# Fitting a nanobody to a Rieske domain

How does a binder cover an oily patch when charges crowd its edges? On this Rieske domain-containing protein, leucines, a tryptophan and a phenylalanine lie among arginines and acidic residues. A partner has to bury the nonpolar groups without stranding the charged ones away from water.

The target sequence: MNTDAASYIPLLPLADMPDGSVLAVEAAGRSIMLCHFEGRIHALDNMCSHAQEPLACGRMRLGWIACPAHGARFDLETGEALTGPASDPIATYAVRVVDGMIEVAI

The starting nanobody: EVQLVESGGGLVQPGGSLTLSCAASGFDVRDYDFAWYRQAPGKKRELVAGIDTDDSTFYMDSVKGRFTISRDNAKNSVYLQMNSLRAEDTAVYYCATMVEIDGEEVMVWGQGTLVTVSS

A model of the two together, with the target as the first chain:
Amino acid sequence: MNTDAASYIPLLPLADMPDGSVLAVEAAGRSIMLCHFEGRIHALDNMCSHAQEPLACGRMRLGWIACPAHGARFDLETGEALTGPASDPIATYAVRVVDGMIEVAI
Amino acid sequence: EVQLVESGGGLVQPGGSLTLSCAASGFDVRDYDFAWYRQAPGKKRELVAGIDTDDSTFYMDSVKGRFTISRDNAKNSVYLQMNSLRAEDTAVYYCATMVEIDGEEVMVWGQGTLVTVSS
Repeated sequence: MNTDAASYIPLLPLADMPDGSVLAVEAAGRSIMLCHFEGRIHALDNMCSHAQEPLACGRMRLGWIACPAHGARFDLETGEALTGPASDPIATYAVRVVDGMIEVAI
Repeated sequence: EVQLVESGGGLVQPGGSLTLSCAASGFDVRDYDFAWYRQAPGKKRELVAGIDTDDSTFYMDSVKGRFTISRDNAKNSVYLQMNSLRAEDTAVYYCATMVEIDGEEVMVWGQGTLVTVSS
């Protein structure tokens, strides 16, 4: 099994993230939020662009994550701020699953 | 049985308007969050709009100011009003919610309704 790629960092097994789960991980000196939604893994910055609060404690719903501080909602696919008070997007990262391991390009 | 049925799709000219409906059965729409998704041919299904239980609404940037999601509790339905339609809005539109079945939250999708924007 070769998990090394030029830019991808292996993080954890897919089996450890059931569908519907949200998890904060540290990778390359950044706090990354992983979201397992409808069979896909999304990777975003674990920081609300408005309140500078972690997002991984927020609620994931129908394709968005709600910041627990002030309720700003971000699209999982694009990182766009869907509601105020946030207006700036949060960064997203490419994700792949190789041999059952979640990997993220940072 | 929990079910969502979309209707209201069709052929419309650019700049035109269309109202999509999402009729729910087996549960009360007032108690649930809803989303409209769309999928253009050869593209991933993408979030378009959402509405939560307190009627807060959310939109992708590409549709803000043109689309409006709403809820009618009396008709047990959710709507998507689409104005100023563009060719890139052509897609199958899906209504979705998340309901509890047998102690687990599961996502429920309608069958979709086709919107074609063409001159």

All structures and effects on binding here are computational predictions, not measurements. Residues are numbered sequentially along each chain, with no antibody scheme. Each mutant is ranked against the baseline, the best design so far.

## Phe34Ser/Ala35Phe

In the binder's CDR1, Phe34 grazes target Leu62 and Trp64, and Ala35 rests on that leucine. Which way does Phe34Ser/Ala35Phe shift affinity?

Sharply downward, by prediction, so the baseline stays. No reliable pose emerges. A ring may not fit where alanine's methyl sits, though losing Phe34 could also unsettle the fold.

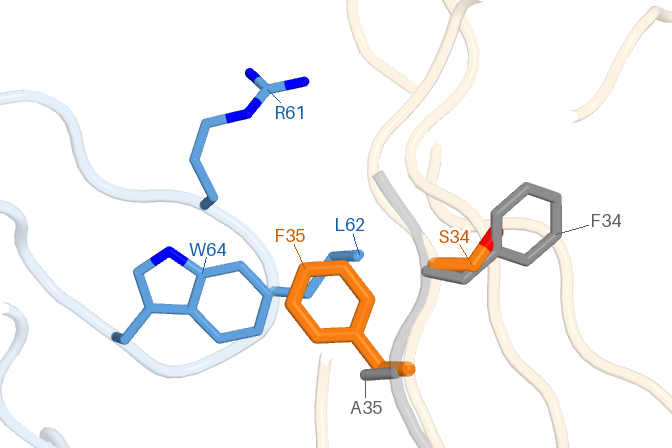
Phe34Ser/Ala35Phe overlaid on the baseline pose near target Arg61, Leu62 and Trp64, with old side chains gray, new ones orange and target residues blue. Each close-up shows one of several predicted models, with close polar atoms joined by dashes; the text goes by what most predictions agree on, which may be fewer bonds.

## Asp28Thr/Asp102Glu

Neither Asp28 in CDR1 nor Asp102 in CDR3 keeps steady contact with the target. If you tried Asp28Thr/Asp102Glu, what would you anticipate?

Essentially no change in predicted binding, and the pair is not kept. The replacements also make no lasting contact, which probably explains the indifference.

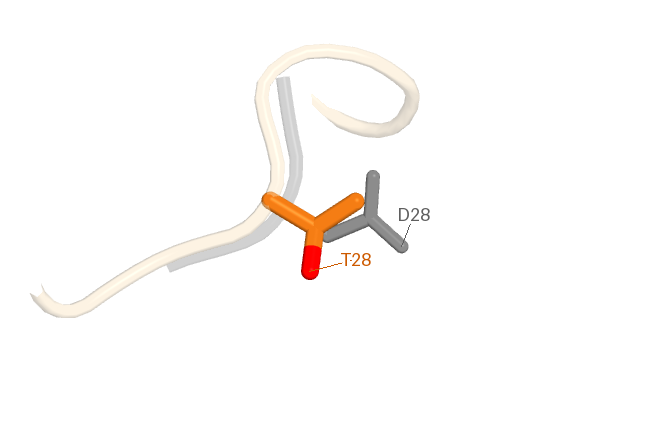
Asp28Thr, with no target residue near enough to draw.

## Phe58Arg/Tyr59Arg

In CDR2, Phe58 lies against target Trp64, Arg73, Leu82 and Thr83, while the binder's Tyr59 skims that leucine. What does Phe58Arg/Tyr59Arg do to the interaction?

It is predicted to loosen it greatly and is set aside. The binding geometry is uncertain, but two new positive charges near target Arg73 could be repelled.

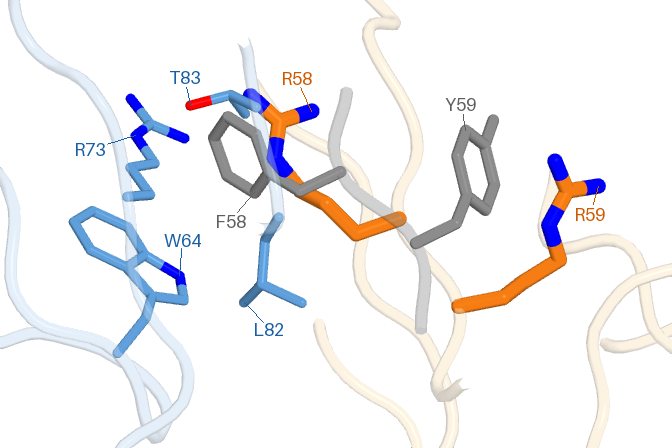
Phe58Arg/Tyr59Arg beside target Trp64, Arg73, Leu82 and Thr83.

## Phe58Glu/Thr97Phe

Phe58 covers that same patch, and Thr97 in CDR3 just reaches target Leu62. Is binding diminished in Phe58Glu/Thr97Phe?

Yes, heavily in the prediction, and the baseline stands. With no dependable pose, either a carboxylate against nonpolar surface or crowding by the new ring might be responsible.

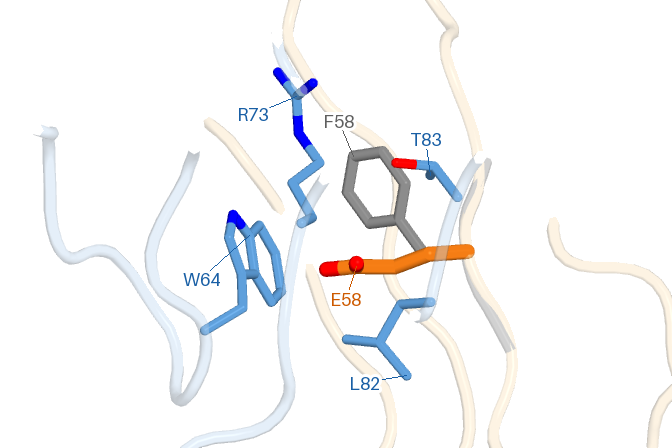
Phe58Glu overlaid on the baseline pose, with target Trp64, Arg73, Leu82 and Thr83.

## Phe34Leu

Phe34 makes only glancing contact with target Leu62 and Trp64. What does Phe34Leu do to affinity?

It leaves predicted affinity about the same and is not adopted. Leucine still brushes target Leu62, suggesting that this position does not need a ring.

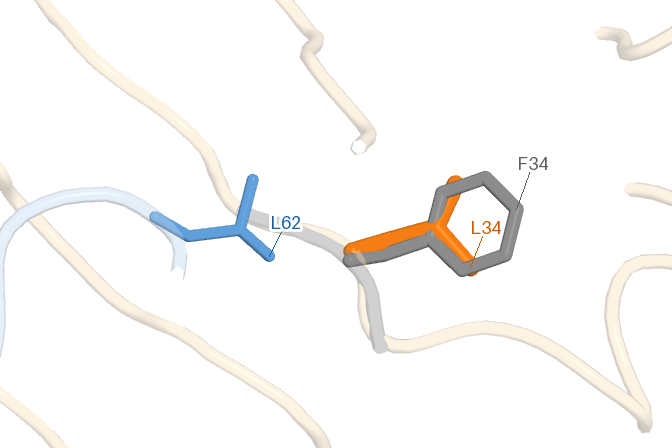
Phe34Leu near target Leu62.

## Asp52Asn/Met107Tyr

Asp52 in CDR2 forms a salt bridge with target Arg73, and Met107 in CDR3 nestles against target Phe37, Glu38 and Leu62. In which direction does Asp52Asn/Met107Tyr move affinity?

Downward; predicted affinity drops, and the baseline remains. The pose is unresolved. Asparagine cannot form the salt bridge, a plausible cost, but this mutant does not separate the two mutations.

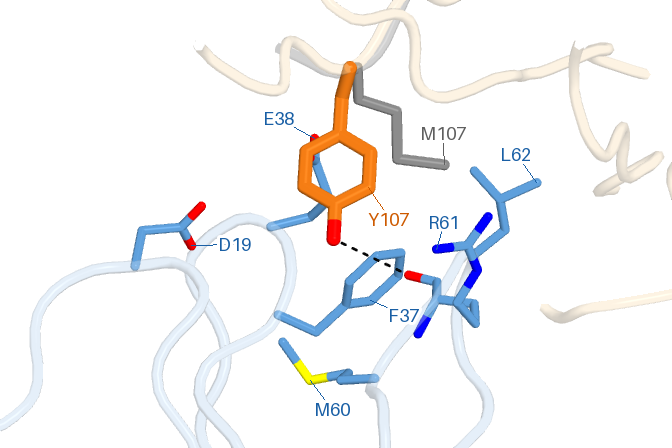
Met107Tyr with nearby target residues, including Phe37, Glu38 and Leu62.

## Phe58Glu/Met107Tyr

Phe58 and Met107 sit on separate patches, around target Trp64 and Phe37 respectively. What would you expect from Phe58Glu/Met107Tyr?

A steep decline in modelled binding, so it is dropped. No trustworthy pose results. Both mutants carrying Glu58 fare badly, which casts suspicion on that charge without isolating it.

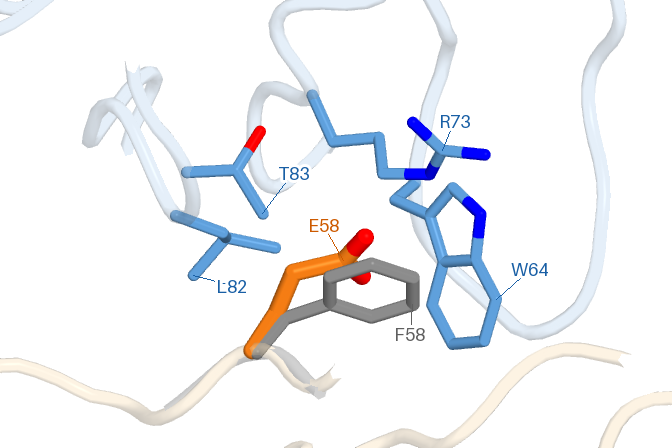
Phe58Glu placed on the baseline pose among target Trp64, Arg73, Leu82 and Thr83.

## Asp52Glu

Asp52 pairs with target Arg73, and glutamate offers the same charge on a longer arm. What does Asp52Glu do to the interaction?

It is predicted to tighten it, and this becomes the baseline. Glu52 keeps the salt bridge and both hydrogen-bonds to and leans on target Trp64, while binder Phe58 loses its contact with target Arg73. The extra methylene probably lets one side chain serve both partners.

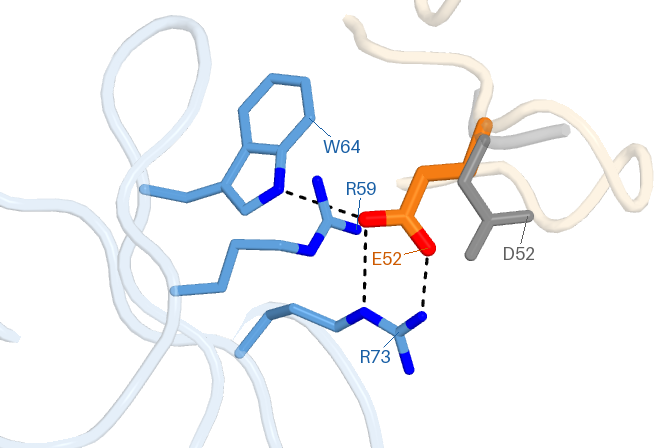
Asp52Glu with target Arg59, Trp64 and Arg73.

## Glu52Val

Glu52 now links target Trp64 and Arg73. Is binding diminished in Glu52Val?

No, predicted binding is about the same, and Glu52 stays. Valine lies against target Arg73, and binder Asp33 gains contact with target Trp64. Close packing may make up for the lost polar bonds, so charge appears dispensable here.

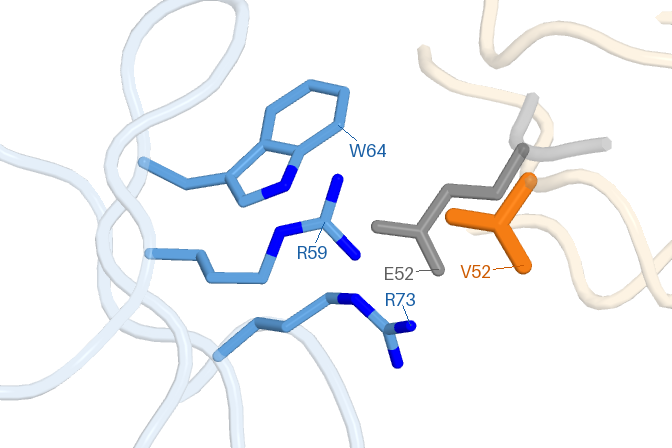
Glu52Val with target Arg59, Trp64 and Arg73.

## Glu52Phe/Phe58Ile

Glu52 engages target Trp64 and Arg73, while binder Phe58 covers target Trp64, Leu82 and Thr83. What does Glu52Phe/Phe58Ile do to affinity?

It lowers computed affinity and is not kept. No firm pose shows why. A ring at 52 may be too bulky, or branched isoleucine may fit poorly at 58.

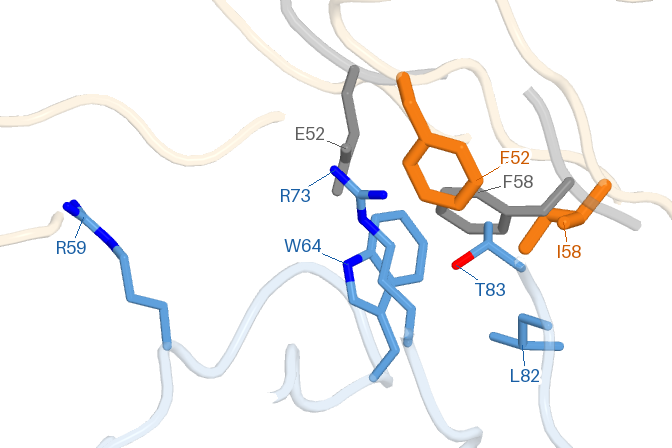
Glu52Phe/Phe58Ile with target Arg59, Trp64, Arg73, Leu82 and Thr83.

## Thr97Val/Met98Trp

In CDR3, Thr97 grazes target Leu62 and the binder's Met98 presses against it. Which way does Thr97Val/Met98Trp shift affinity?

Far downward in the prediction, leaving the baseline in place. The complex cannot be modelled with confidence. Since valine is about threonine's size, crowding by tryptophan seems the likelier cause, though neither is tested alone.

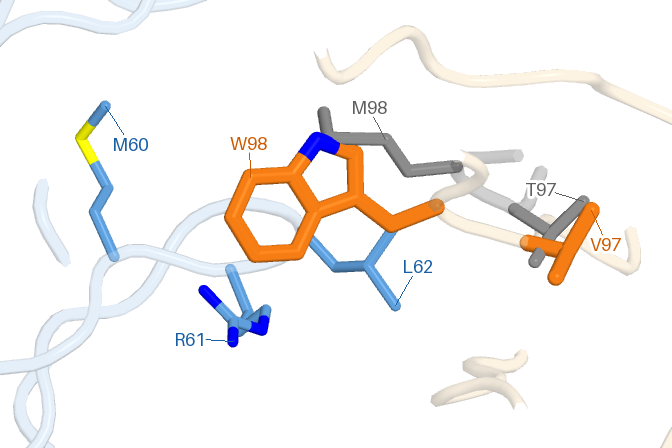
Thr97Val/Met98Trp beside target Met60, Arg61 and Leu62.

## Glu52Gln

Glu52 bonds to target Trp64 and Arg73, and glutamine has the same reach without the charge. If you tried Glu52Gln, what would you anticipate?

A decline in predicted binding, so Glu52 remains. Gln52 touches and hydrogen-bonds to target Arg73 but gives up the salt bridge and the tryptophan contacts. Binder Trp109 also loses its hydrogen bond to target Glu38. Unlike valine, the amide may pay to shed water, with no charge pairing in return.

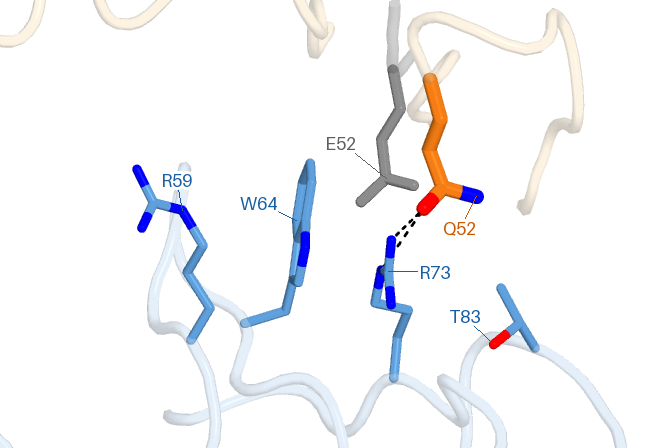
Glu52Gln with target Arg59, Trp64, Arg73 and Thr83.

## Phe58Gly/Met107Ile

Phe58 rests on target Trp64, Leu82 and Thr83, and binder Met107 on target Phe37, Glu38 and Leu62. What does Phe58Gly/Met107Ile do to the interaction?

It tightens the modelled interaction greatly, and both mutations join the baseline. Ile107 keeps methionine's partners, while Gly58 hardly meets the target. Target Leu82 now forms a backbone-to-backbone hydrogen bond with binder Tyr59 and touches framework Leu47, and binder Glu52 settles against target Arg73.

Removing the ring may let the backbones approach, which arginine, glutamate or isoleucine at 58 would hinder. Ile107 may also contribute a more rigid fit, so the credit cannot be divided.

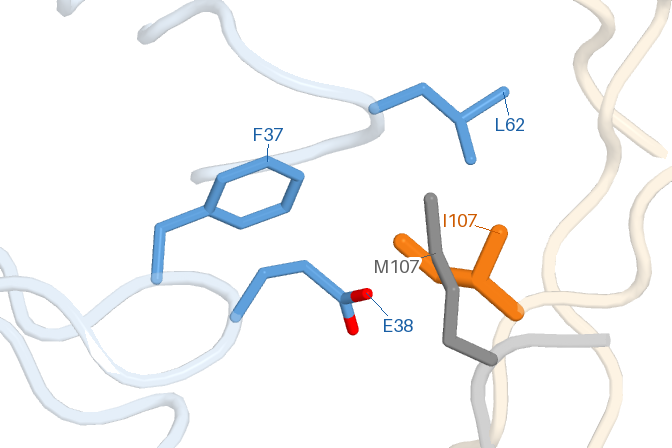
Met107Ile against target Phe37, Glu38 and Leu62.

## Glu52Asp/Met98Gln

Glu52 contacts target Trp64 and Arg73, and binder Met98 lies on target Leu62. Is binding diminished in Glu52Asp/Met98Gln?

No, it is computed to be about equal, and the baseline is unchanged. Asp52 retains only the salt bridge, but Gln98 touches and hydrogen-bonds to target Arg61 and Leu62. Binder Leu47 also reaches target Asp75, and the backbone of binder Ser56 bonds to target Arg73. Gains and losses may cancel.

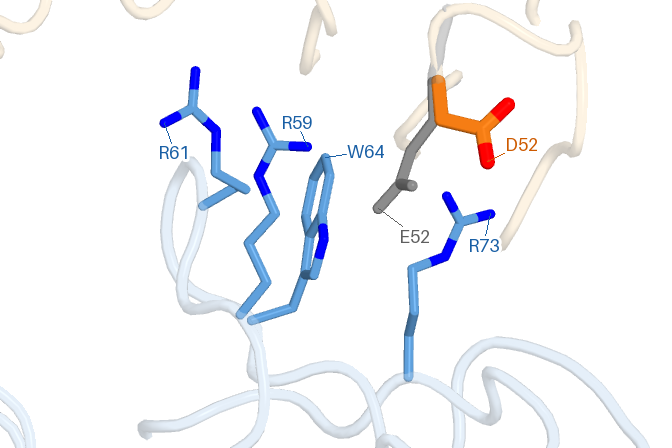
Glu52Asp with target Arg59, Arg61, Trp64 and Arg73.

## Ser56Gln/Ile107Lys

Ser56 in CDR2 hydrogen-bonds to target Arg73, and binder Ile107 covers target Phe37, Glu38 and Leu62. What does Ser56Gln/Ile107Lys do to affinity?

It lowers predicted affinity severely and is discarded. Gln56 loses the hydrogen bond, and Lys107 leaves target Phe37 while forming a salt bridge with Glu38. Binder Glu52 shifts its packing from target Arg73 to Arg61, adding a salt bridge there. The new ion pairs apparently cannot repay the losses.

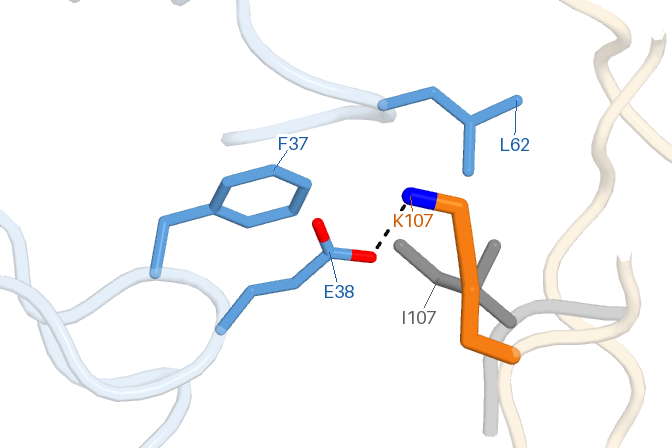
Ile107Lys with target Phe37, Glu38 and Leu62.

## Tyr32His/Met98Lys

Tyr32 in CDR1 has no stable target contact, while Met98 leans on target Leu62. In which direction does Tyr32His/Met98Lys move affinity?

Upward; predicted affinity rises, and the pair is carried forward. Lys98 stays against target Leu62 and hydrogen-bonds to the backbone of target Arg61. Binder Glu52 gains packing and a salt bridge with that arginine, but no longer lies against target Trp64.

Lysine's slender stem and polar tip plausibly suit this loop. His32 makes no steady contact, though an indirect contribution remains possible.

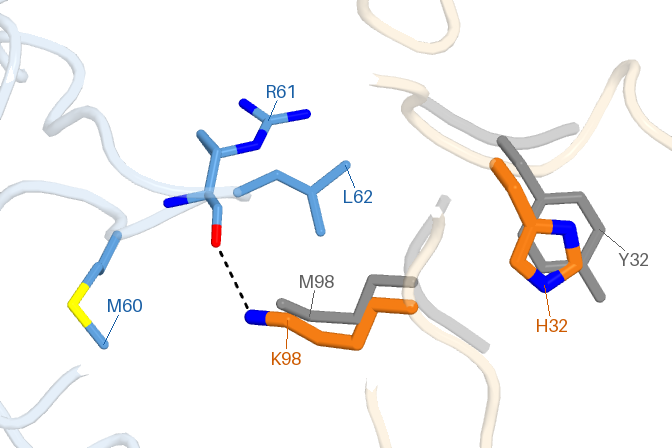
Tyr32His/Met98Lys with target Met60, Arg61 and Leu62.

## Phe34Tyr/Ala96Leu

Phe34 skims target Leu62 and Trp64, and Ala96 in CDR3 just meets that leucine. What would you expect from Phe34Tyr/Ala96Leu?

Essentially no change in computed binding, so neither is kept. Both replacements stay peripheral. Binder Glu52 regains its packing against target Trp64 while binder Ile107 slips off target Phe37 and Leu62, perhaps an even trade.

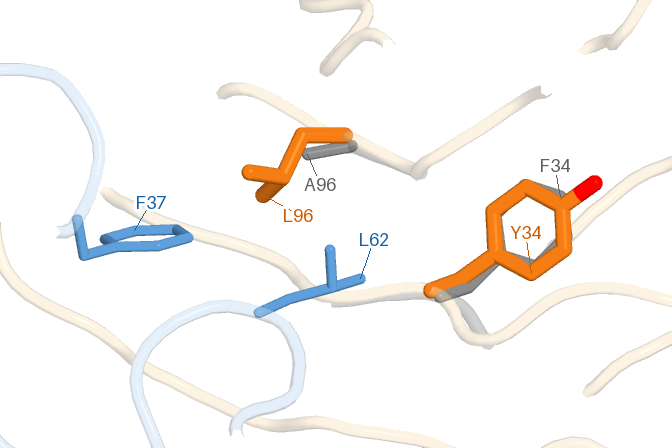
Phe34Tyr/Ala96Leu near target Phe37 and Leu62.

## Asp33Tyr/Ile107Arg

Asp33 in CDR1 forms a salt bridge with target Arg61, and binder Ile107 sits on target Phe37, Glu38 and Leu62. What does Asp33Tyr/Ile107Arg do to the interaction?

It is predicted to loosen it drastically, and the baseline holds. No credible pose is available. Removing an ion pair and putting charge on a largely nonpolar patch could each be costly.

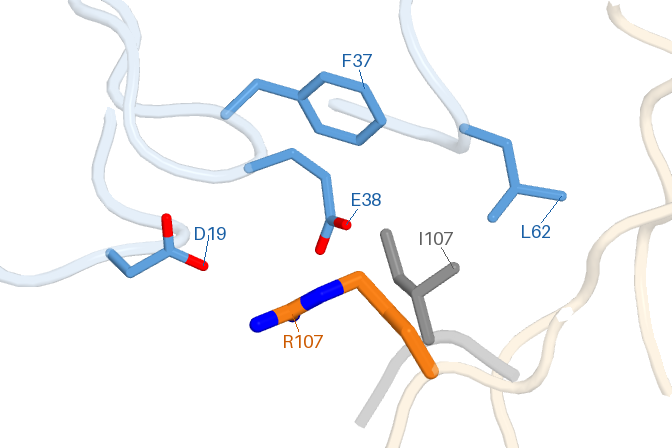
Ile107Arg overlaid on the baseline pose, with target Asp19, Phe37, Glu38 and Leu62.

## Ile107Tyr

Ile107 spans target Phe37, Glu38 and Leu62. Is binding diminished in Ile107Tyr?

No, predicted binding is essentially undiminished, and Ile107 stays. Tyrosine covers the same residues. Binder Trp109 gains packing against target Glu38, while binder Lys98 loses its packing against target Leu62. The patch seems to accept a ring, at least in this baseline.

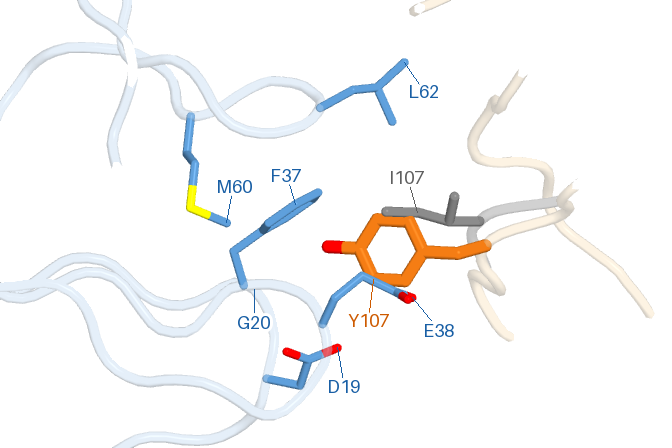
Ile107Tyr with surrounding target residues, including Phe37, Glu38 and Leu62.

## What does this target want from a binder?

The best design carries Tyr32His/Asp52Glu/Phe58Gly/Met98Lys/Met107Ile. It ranks far above the start in predicted binding, and its interface is modelled with confidence.

Its sequence: EVQLVESGGGLVQPGGSLTLSCAASGFDVRDHDFAWYRQAPGKKRELVAGIETDDSTGYMDSVKGRFTISRDNAKNSVYLQMNSLRAEDTAVYYCATKVEIDGEEVIVWGQGTLVTVSS

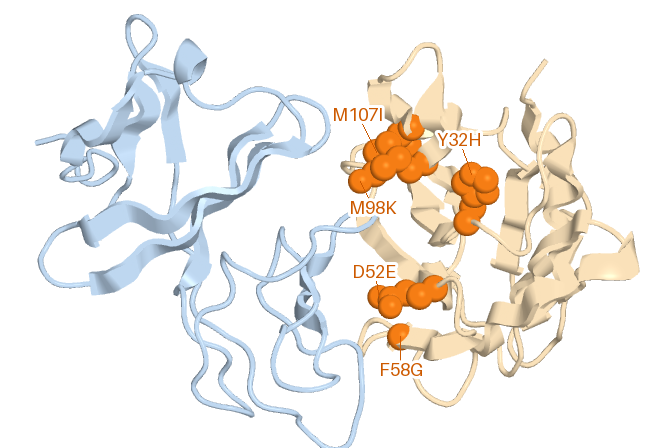
The whole final complex, with the target pale blue, the binder pale orange and side chains that differ from the start as orange spheres.

The predictions favor surrounding target Leu62 with compact or slender side chains: the binder's Ala35, Ile107 and the stem of Lys98. That target loop also offers backbone hydrogen bonds to binder Tyr37 and Lys98. At binder position 107, an uncharged side chain that covers target Phe37 is preferred, whether isoleucine or tyrosine.

They also favor the binder's Asp33 and Glu52 opposite the target's Arg61 and Arg73. At 52, glutamate outranks aspartate and glutamine in single mutants, although valine does about as well. Glycine at 58, tested only alongside Ile107, goes with a backbone hydrogen bond between binder Tyr59 and target Leu82. Framework Leu47, Met60 and Lys64 help cover that leucine, and framework Trp109 bonds to target Glu38.

What to avoid is less certain, because the evidence comes from paired mutations. Predicted binding falls in mutants with large rings at binder positions 35, 52 or 98, with charges at 58 or 107, or without Asp33 or Ser56.